Designing a minibinder against an I36 peptidase inhibitor

The target is a peptidase inhibitor of family I36 from Actinomycetes.

Target sequence: MRIRNSALTAALAAAGALGMLATAAPAQADDIPDGLCGGVIDVDYCLWYNSNQKGGWTATYENIPNWANWNFSNGGQGTNGVNTPVKNNAASYANSHDSKTGVSYFNSNYAGASDVAPPRDKGNLSNTYNNNASFRWR

Starting binder: LAGIDPKTFSPGEIKFFLVVLLVLVAKELVKRGLLKADDVFSNEEFYKKFKELVRENFGERFAKAVDELYEEFRSGKHPELRERIIEKLREAE

Computed backbone of the complex, before any changes:
């Protein structure tokens, strides 16, 4: 066995520092990462319960045809709305993807009004504010 | 992981978190010459050790999710995400 437990422990300690990067790194109004959103690989779309990337959080790498059965979790930017359903309860977003546009939809299966998130964009939902049912990459 | 509470994560958020953790742990082992970036999903020793690390720190629910994640990547699901992970690890070689 070439991988010693001490090397894994040291690797986890180095990884643990990332959870603090959202608090130690200089903040920019339009910069990602925001908590767990971005920062390690640049391919995720995130939603928060409150505006301005605050409160309960969720994230995806993939298309979500229906946010049903997803709940907000404590992603490090507040606990408001934790354990509340993601569907129809999101206020803000961030798209950490460096090359793909993400689209939030009013209805399941990518239908209805939408909010478009260009690569590396973050903001507050408007057309799908508290009416977010699905998400897909464009 | 100050300010983050993985116990509240839904299954999708668990898989998301495990990808983050996988990249961070694997990247450190690659820097140390203990793992090749291209082998992150095929190296059985790393898979076993990573699963045990996750079990010890986050419990059986998360450890079981490691198996699900590895099955998905090994079966050819998420090919773009898989490639992005390997590219990130190659930066440490």
């Amino acid at each position: 066995m070439r991988i010693r437990n001490s090397a894994l422990t040291a690797a986890l300690a180095a990884a643990g520092a990332l959870g603090m990067l959202a608090t130690a790194a200089p903040a920019q109004a339009d910069d990602i990462p925001d908590g767990l959103c971005g920062g390690v690989i640049d391919v995720d779309y995130c939603l928060w319960y409150n505006s301005n990337q605050k409160g309960g959080w969720t994230a995806t790498y993939e298309n979500i045809p229906n946010w049903a059965n997803w709940n907000f979790s404590n992603g490090g930017q507040g606990t408001n709305g934790v354990n509340t359903p993601v569907k129809n309860n999101a206020a803000s977003y961030a798209n950490s993807h460096d090359s793909k546009t993400g689209v939030s939809y009013f209805n399941s299966n990518y239908a209805g009004a939408s909010d478009v998130a260009p690569p590396r964009d973050k903001g507050n939902l408007s057309n799908t504010y508290n009416n977010n049912a699905s998400f897909r990459w464009r | 992981l100050a300010g983050i509470d993985p116990k509240t994560f839904s299954p999708g958020e668990i898989k998301f978190f495990l990808v983050v953790l996988l990249v961070l742990v694997a990247k450190e082992l690659v820097k140390r010459g203990l793992l090749k970036a291209d082998d992150v999903f095929s190296n059985e020793e790393f898979y076993k050790k990573f699963k045990e690390l996750v079990r010890e720190n986050f419990g059986e629910r998360f450890a079981k999710a490691v198996d699900e994640l590895y099955e998905e990547f090994r079966s050819g699901k998420h090919p773009e995400l898989r490639e992005r992970i390997i590219e990130k690890l190659r930066e440490a070689e």

All structures and binding outcomes here are computed predictions, with no experiment behind them.

1. Q: Binder loop residue Phe9 rests against target Trp57 and Ser73, while Glu13 in helix 1 hydrogen-bonds to target Thr58 and Ser73. What do Phe9Leu and Glu13Gln do together? A: Predicted binding is about the same, so the starting binder remains the reference, the design each step builds on. Leu9 only grazes its partners, while Gln13 keeps both bonds and reaches target Trp70, suggesting that these bonds need no charge.

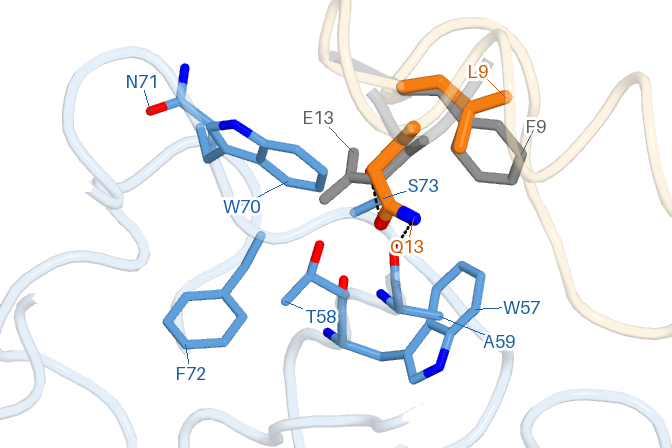
Phe9Leu and Glu13Gln near target Trp57, Thr58 and Ser73, with old side chains gray, new ones orange and target residues blue. Each close-up shows one of several predicted models, with close polar atoms joined by dashes; the text goes by what most predictions agree on, which may be fewer bonds.

2. Q: Lys49 in binder helix 3 bonds to target Asn5 and touches Leu8, and Leu81 in helix 5 meets target Tyr61. How do Lys49Arg and Leu81Phe fare? A: They bring a large predicted loss and are dropped. Arg49 keeps its partners and Phe81 adds target Ile41 and Val43, but binder Phe16 loses its packing against Tyr61. Crowding is plausible, though neither mutation is tested alone.

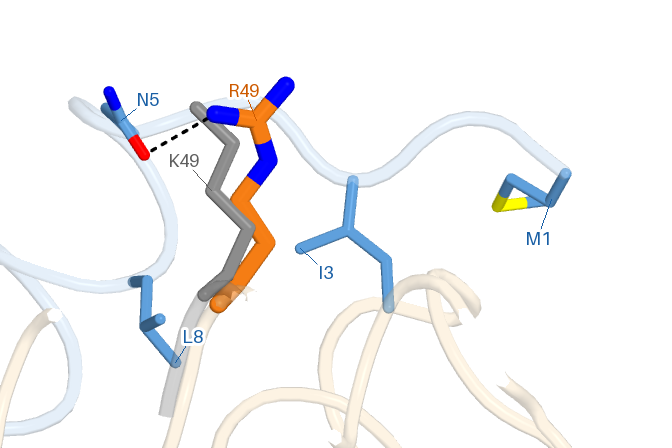
Lys49Arg beside target Asn5 and Leu8.

3. Q: Binder loop residue Ala2 brushes target Gly19 and Met20. What follows from Ala2Met? A: The modelled interface is about as good, and the reference stays. Met2 finds no lasting partner, so its extra nonpolar surface probably goes unused.

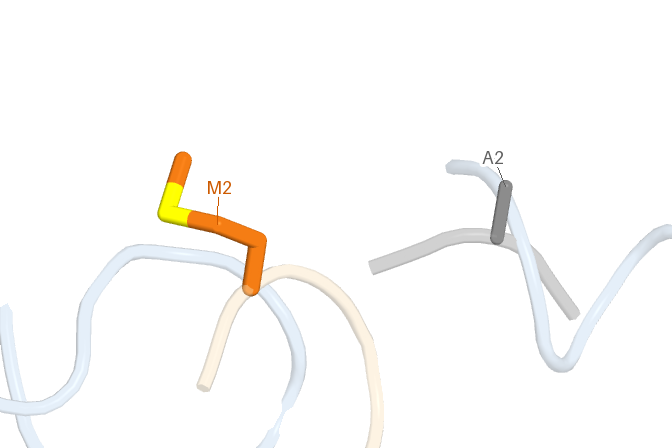
Ala2Met, with the old binder laid onto the new pose and no target residue close enough to draw.

4. Q: Binder Glu13 lies against target Trp57 and Thr58 and bonds to Thr58 and Ser73. What does Glu13Asn do? A: It is predicted to improve binding and becomes the reference. Asn13 keeps those bonds and adds others to the backbone of target Trp57 and Ala59. A shorter side chain that both donates and accepts hydrogen bonds seems to suit this strand.

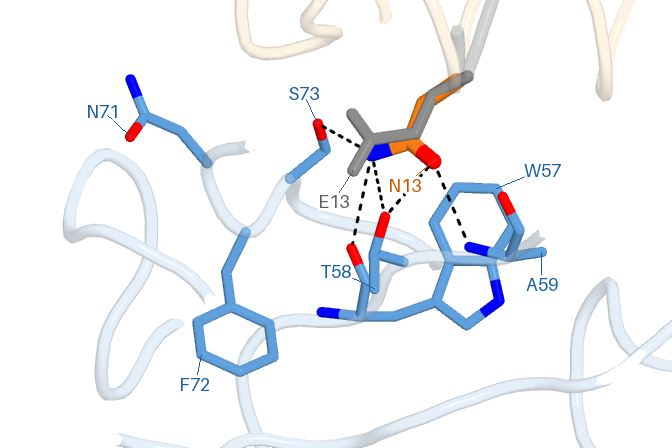
Glu13Asn among target Trp57, Thr58, Ala59 and Ser73.

5. Q: Binder loop residue His78 touches and hydrogen-bonds to target Glu62. What about His78Tyr? A: Predicted binding holds level, and His78 stays. Tyrosine keeps the contact without the bond, which hints that the bond contributes little.

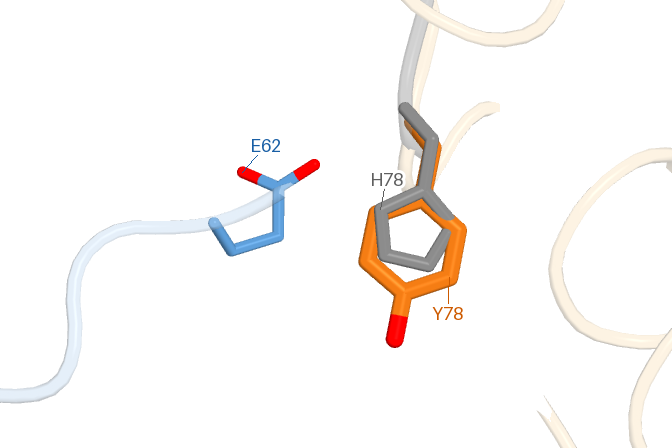
His78Tyr next to target Glu62.

6. Q: Binder Asn13 nestles against target Trp57, Thr58 and Ser73 and bonds to the Ala59 backbone. How does Asn13Gln compare? A: It is expected to be a weaker binder and is set aside. Gln13 still makes hydrogen bonds, but trades target Ala59 for Asn71 and shifts its packing to Trp70. The extra methylene probably spoils the close fit.

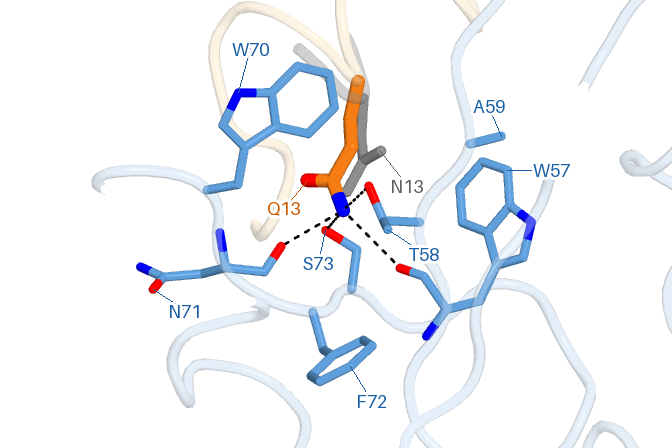
Asn13Gln with target Trp57, Ala59, Trp70 and Asn71.

7. Q: Val19 in binder helix 1 leans on target Tyr61. What is the effect of Val19Ser? A: The modelled interface deteriorates, so Val19 stays. Serine hardly reaches the ring, and the backbone of binder Phe16 loses its bond to Tyr61. This aromatic surface appears to prefer a nonpolar cover.

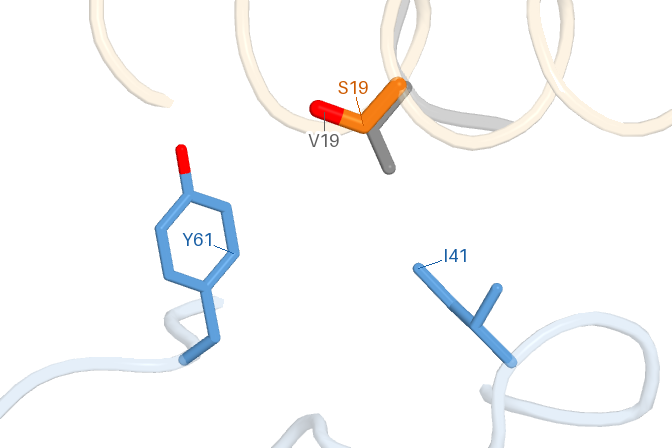
Val19Ser near target Ile41 and Tyr61.

8. Q: Glu28 in binder helix 1 contacts target Ala11 and Ala14, while binder loop residue Gly33 skims target Met1. What comes of Glu28Tyr with Gly33Ser? A: Predicted binding is essentially unchanged, and neither is kept. Tyr28 adds target Ala10, and Ser33 remains peripheral. These small alanines may offer a ring little to grip.

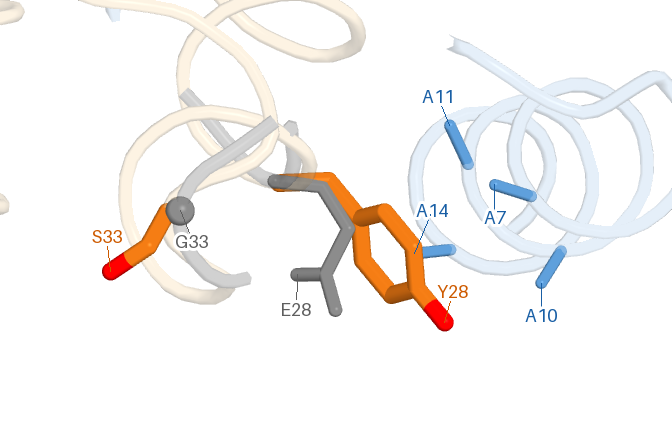
Glu28Tyr and Gly33Ser, shown with target Ala10, Ala11 and Ala14.

9. Q: Leu53 in binder helix 3 touches Leu12 on a target helix. How does Leu53Phe fare? A: It gives a predicted gain and is carried forward. Phe53 meets the same leucine, and binder Leu34 picks up target Ala7. The larger ring may fill this nonpolar space better, though the contacts alone do not establish that.

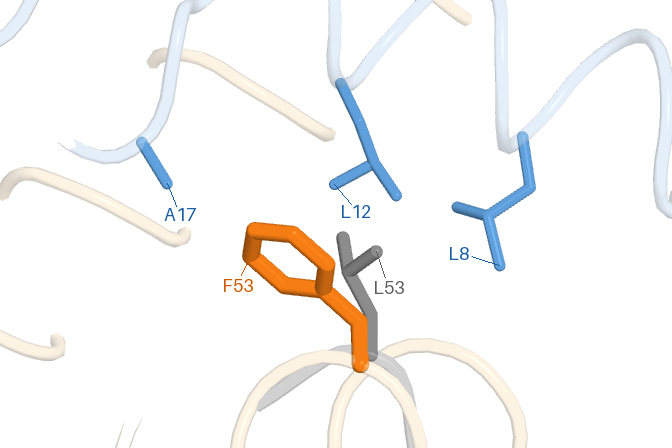
Leu53Phe beside target Leu8 and Leu12.

10. Q: Phe16 in binder helix 1 sits among target Leu36, Asp44, Trp57, Ala59 and Tyr61. What happens with Phe16Arg? A: It is predicted to impair binding and is discarded. Arg16 forms a salt bridge with Asp44 and still touches Ala59, but gives up the other partners. The charge pair apparently cannot repay the lost aromatic packing.

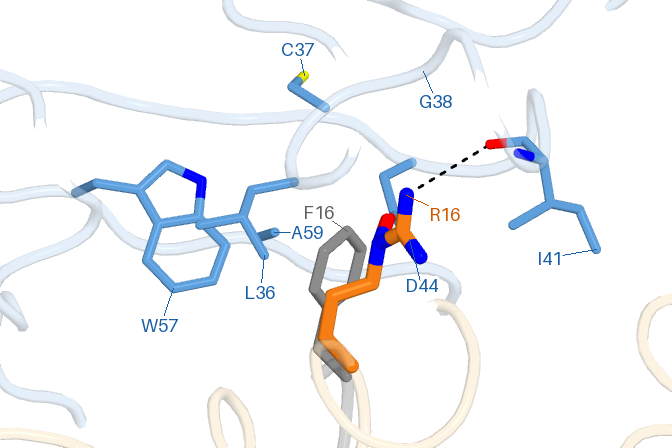
Phe16Arg among target Leu36, Asp44, Trp57 and Ala59.

11. Q: Binder loop residue Ser10 bonds to the backbone of target Asn71 and, through its own backbone, to Ser73. Binder Phe16 occupies the pocket around target Asp44 and Trp57. What do Ser10Asp and Phe16His do? A: The modelled interface improves, and both enter the reference. Asp10 adds packing and a side-chain bond with Asn71. His16 retains most of the ring contacts while bonding to Asp44 and the backbone of target Leu36. Either set of new bonds could explain the result.

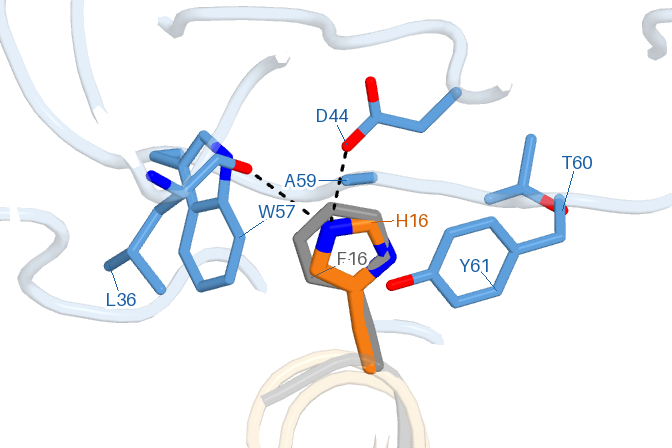
Phe16His among target Leu36, Asp44, Trp57 and Tyr61.

12. Q: Lys48 in binder helix 3 has no persistent target partner. Does Lys48Glu matter? A: Predicted binding hardly moves, and Lys48 stays. Glu48 also makes no stable contact, which probably explains why reversing the charge is tolerated.

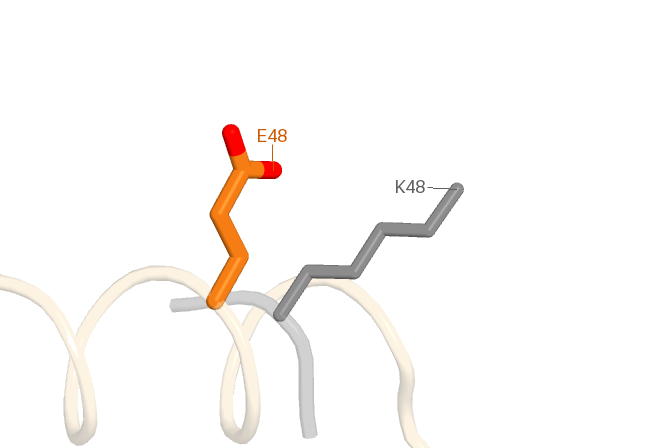
Lys48Glu, with no target residue near enough to draw.

13. Q: Phe17 in binder helix 1 makes only glancing contact with target Leu36. What does Phe17His do? A: Predicted binding is much weaker, so Phe17 stays. His17 contacts target Thr23 and Leu36, yet binder Asp10 and Asn13 each lose a bond to target Asn71. The more polar ring may shift how the helix sits.

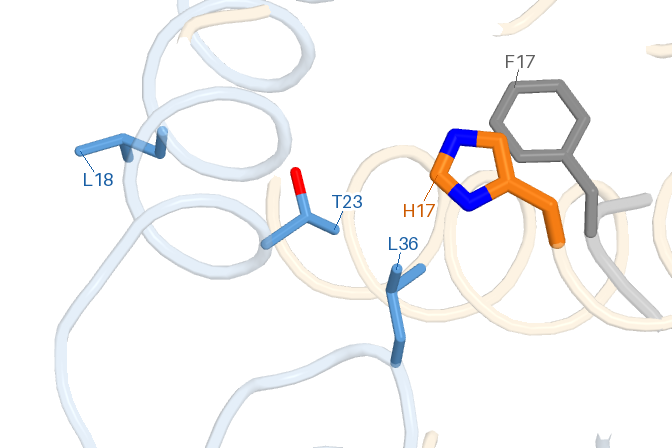
Phe17His near target Thr23 and Leu36.

14. Q: In binder helix 1, Glu28 touches target Ala11, and Leu29 fits against target Ile3, Ala7 and Leu8. How do Glu28Thr and Leu29Tyr fare? A: The pair gives a predicted loss and is dropped. Thr28 moves to target Ala10, Tyr29 retains only Ala7, and binder Val25 loses target Leu12. Poorer packing along the target helix is a likely cause, but neither mutation can be singled out.

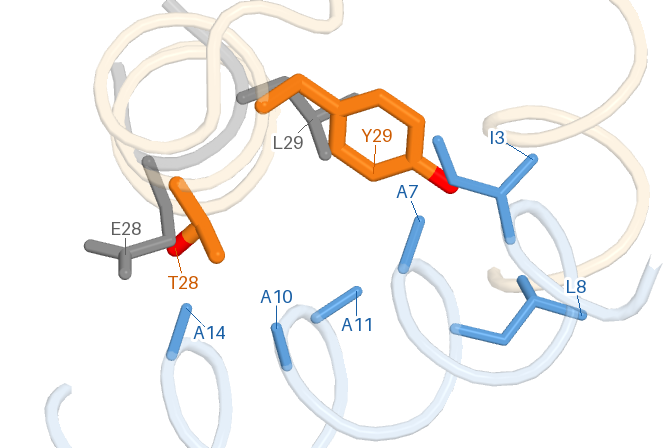
Glu28Thr and Leu29Tyr with target Ile3, Ala7, Leu8, Ala10 and Ala11.

15. Q: Binder Asn13 now touches target Trp57, Thr58 and Ser73 and bonds to the Asn71 backbone. What does Asn13Gln do with binder Asp10 and His16 present? A: The modelled interface deteriorates sharply, and Asn13 stays. Gln13 keeps the hydrogen bonds but loses packing against Thr58 and Ser73, while Asp10 and His16 both lose bonds. Its extra length seems to unsettle the neighboring network.

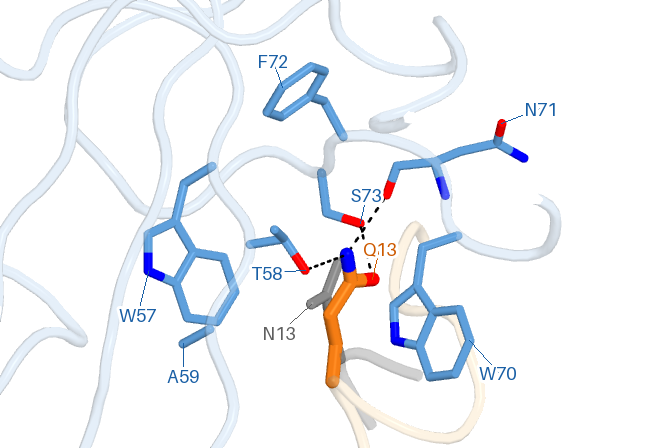
Asn13Gln near target Trp57, Thr58, Asn71 and Ser73.

16. Q: Binder Asp10 bonds to target Asn71 and, through its backbone, to target Ser73. What follows from Asp10Pro? A: It is expected to be a far weaker binder and is not kept. Pro10 touches Asn71 but makes none of those bonds, probably because proline has neither a polar side chain nor a backbone NH.

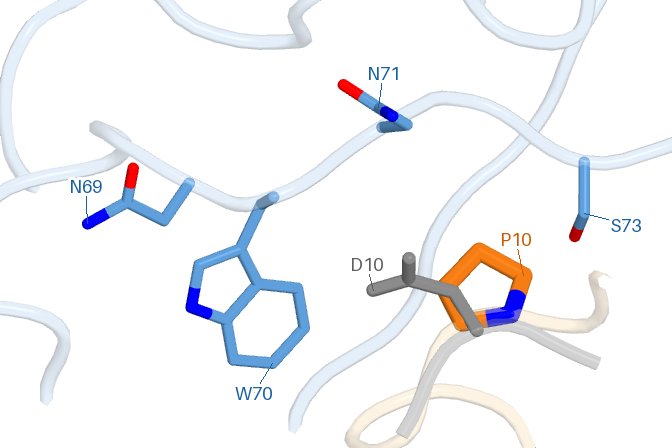
Asp10Pro beside target Asn71 and Ser73.

17. Q: Gly12 in binder helix 1 grazes target Trp70, while Arg84 in helix 5 touches target Val43 and forms a salt bridge with Asp98. What about Gly12Asn with Arg84Lys? A: Predicted binding is similar, and the reference stands. Asn12 settles against Trp70 and bonds to the backbone of target Asn69, while Lys84 keeps Val43 but loses the bridge. The effects may cancel, or both may be small.

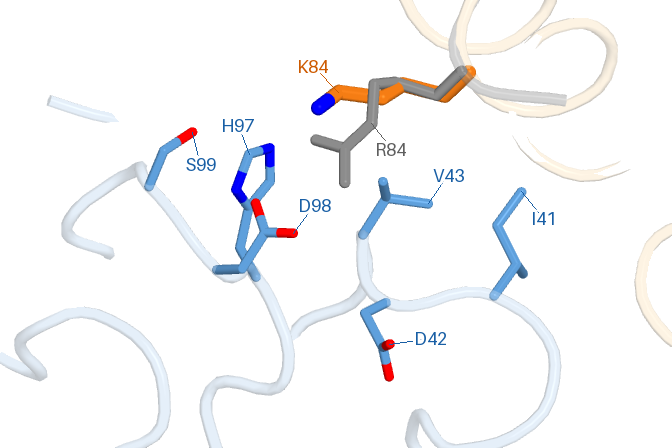
Arg84Lys near target Val43 and Asp98.

18. Q: Binder loop residue Leu34 rests on target Met1. What does Leu34Met do? A: There is no clear predicted gain or loss, so Leu34 stays. Met34 contacts target Ala7 instead, apparently an even exchange of nonpolar contacts.

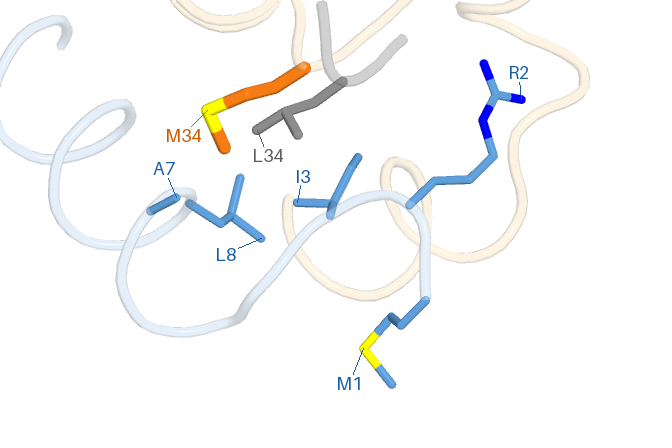
Leu34Met with target Met1 and Ala7.

The best design carries Ser10Asp, Glu13Asn, Phe16His and Leu53Phe. Its interface is modelled with confidence, and it is expected to be a much stronger binder than the start.

Final binder: LAGIDPKTFDPGNIKHFLVVLLVLVAKELVKRGLLKADDVFSNEEFYKKFKEFVRENFGERFAKAVDELYEEFRSGKHPELRERIIEKLREAE

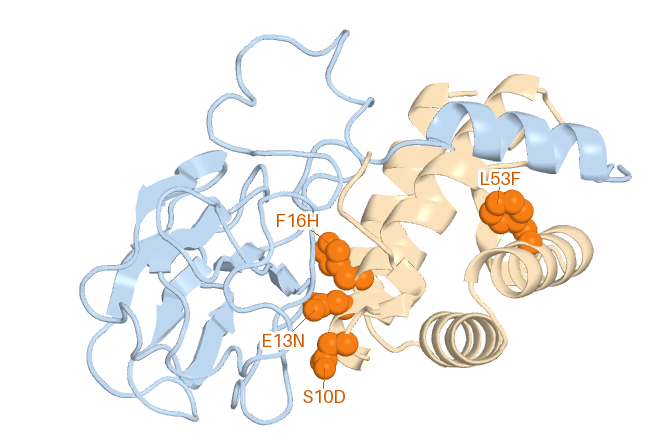
The final complex, with the target pale blue, the binder pale orange and the mutated side chains as orange spheres.

The predictions favor a closely fitted polar cluster at binder positions 10, 13 and 16. Position 10 suits a hydrogen-bonding residue such as aspartate, facing target Asn71 and Ser73. Position 13 prefers the short amide of asparagine against target Trp57, Thr58 and Ser73. Position 16 suits a ring, and histidine can also bond to target Asp44, although its predicted gain appears only together with Asp10.

Nonpolar side chains carry much of the remaining modelled interface. Binder Val19 and Leu81 cover target Tyr61, binder Val20, Val23 and Leu24 meet target Val40, and binder Leu29 and the aromatic Phe53 line the target helix at Leu8 and Leu12.

The predictions disfavor proline at binder position 10, glutamine in place of Asn13, arginine at 16, histidine at 17 and serine at 19, along with the pairs Lys49Arg with Leu81Phe and Glu28Thr with Leu29Tyr. Several of these add a contact while costing others nearby, so the modelled target favors additions that leave the polar cluster and its surrounding packing in place.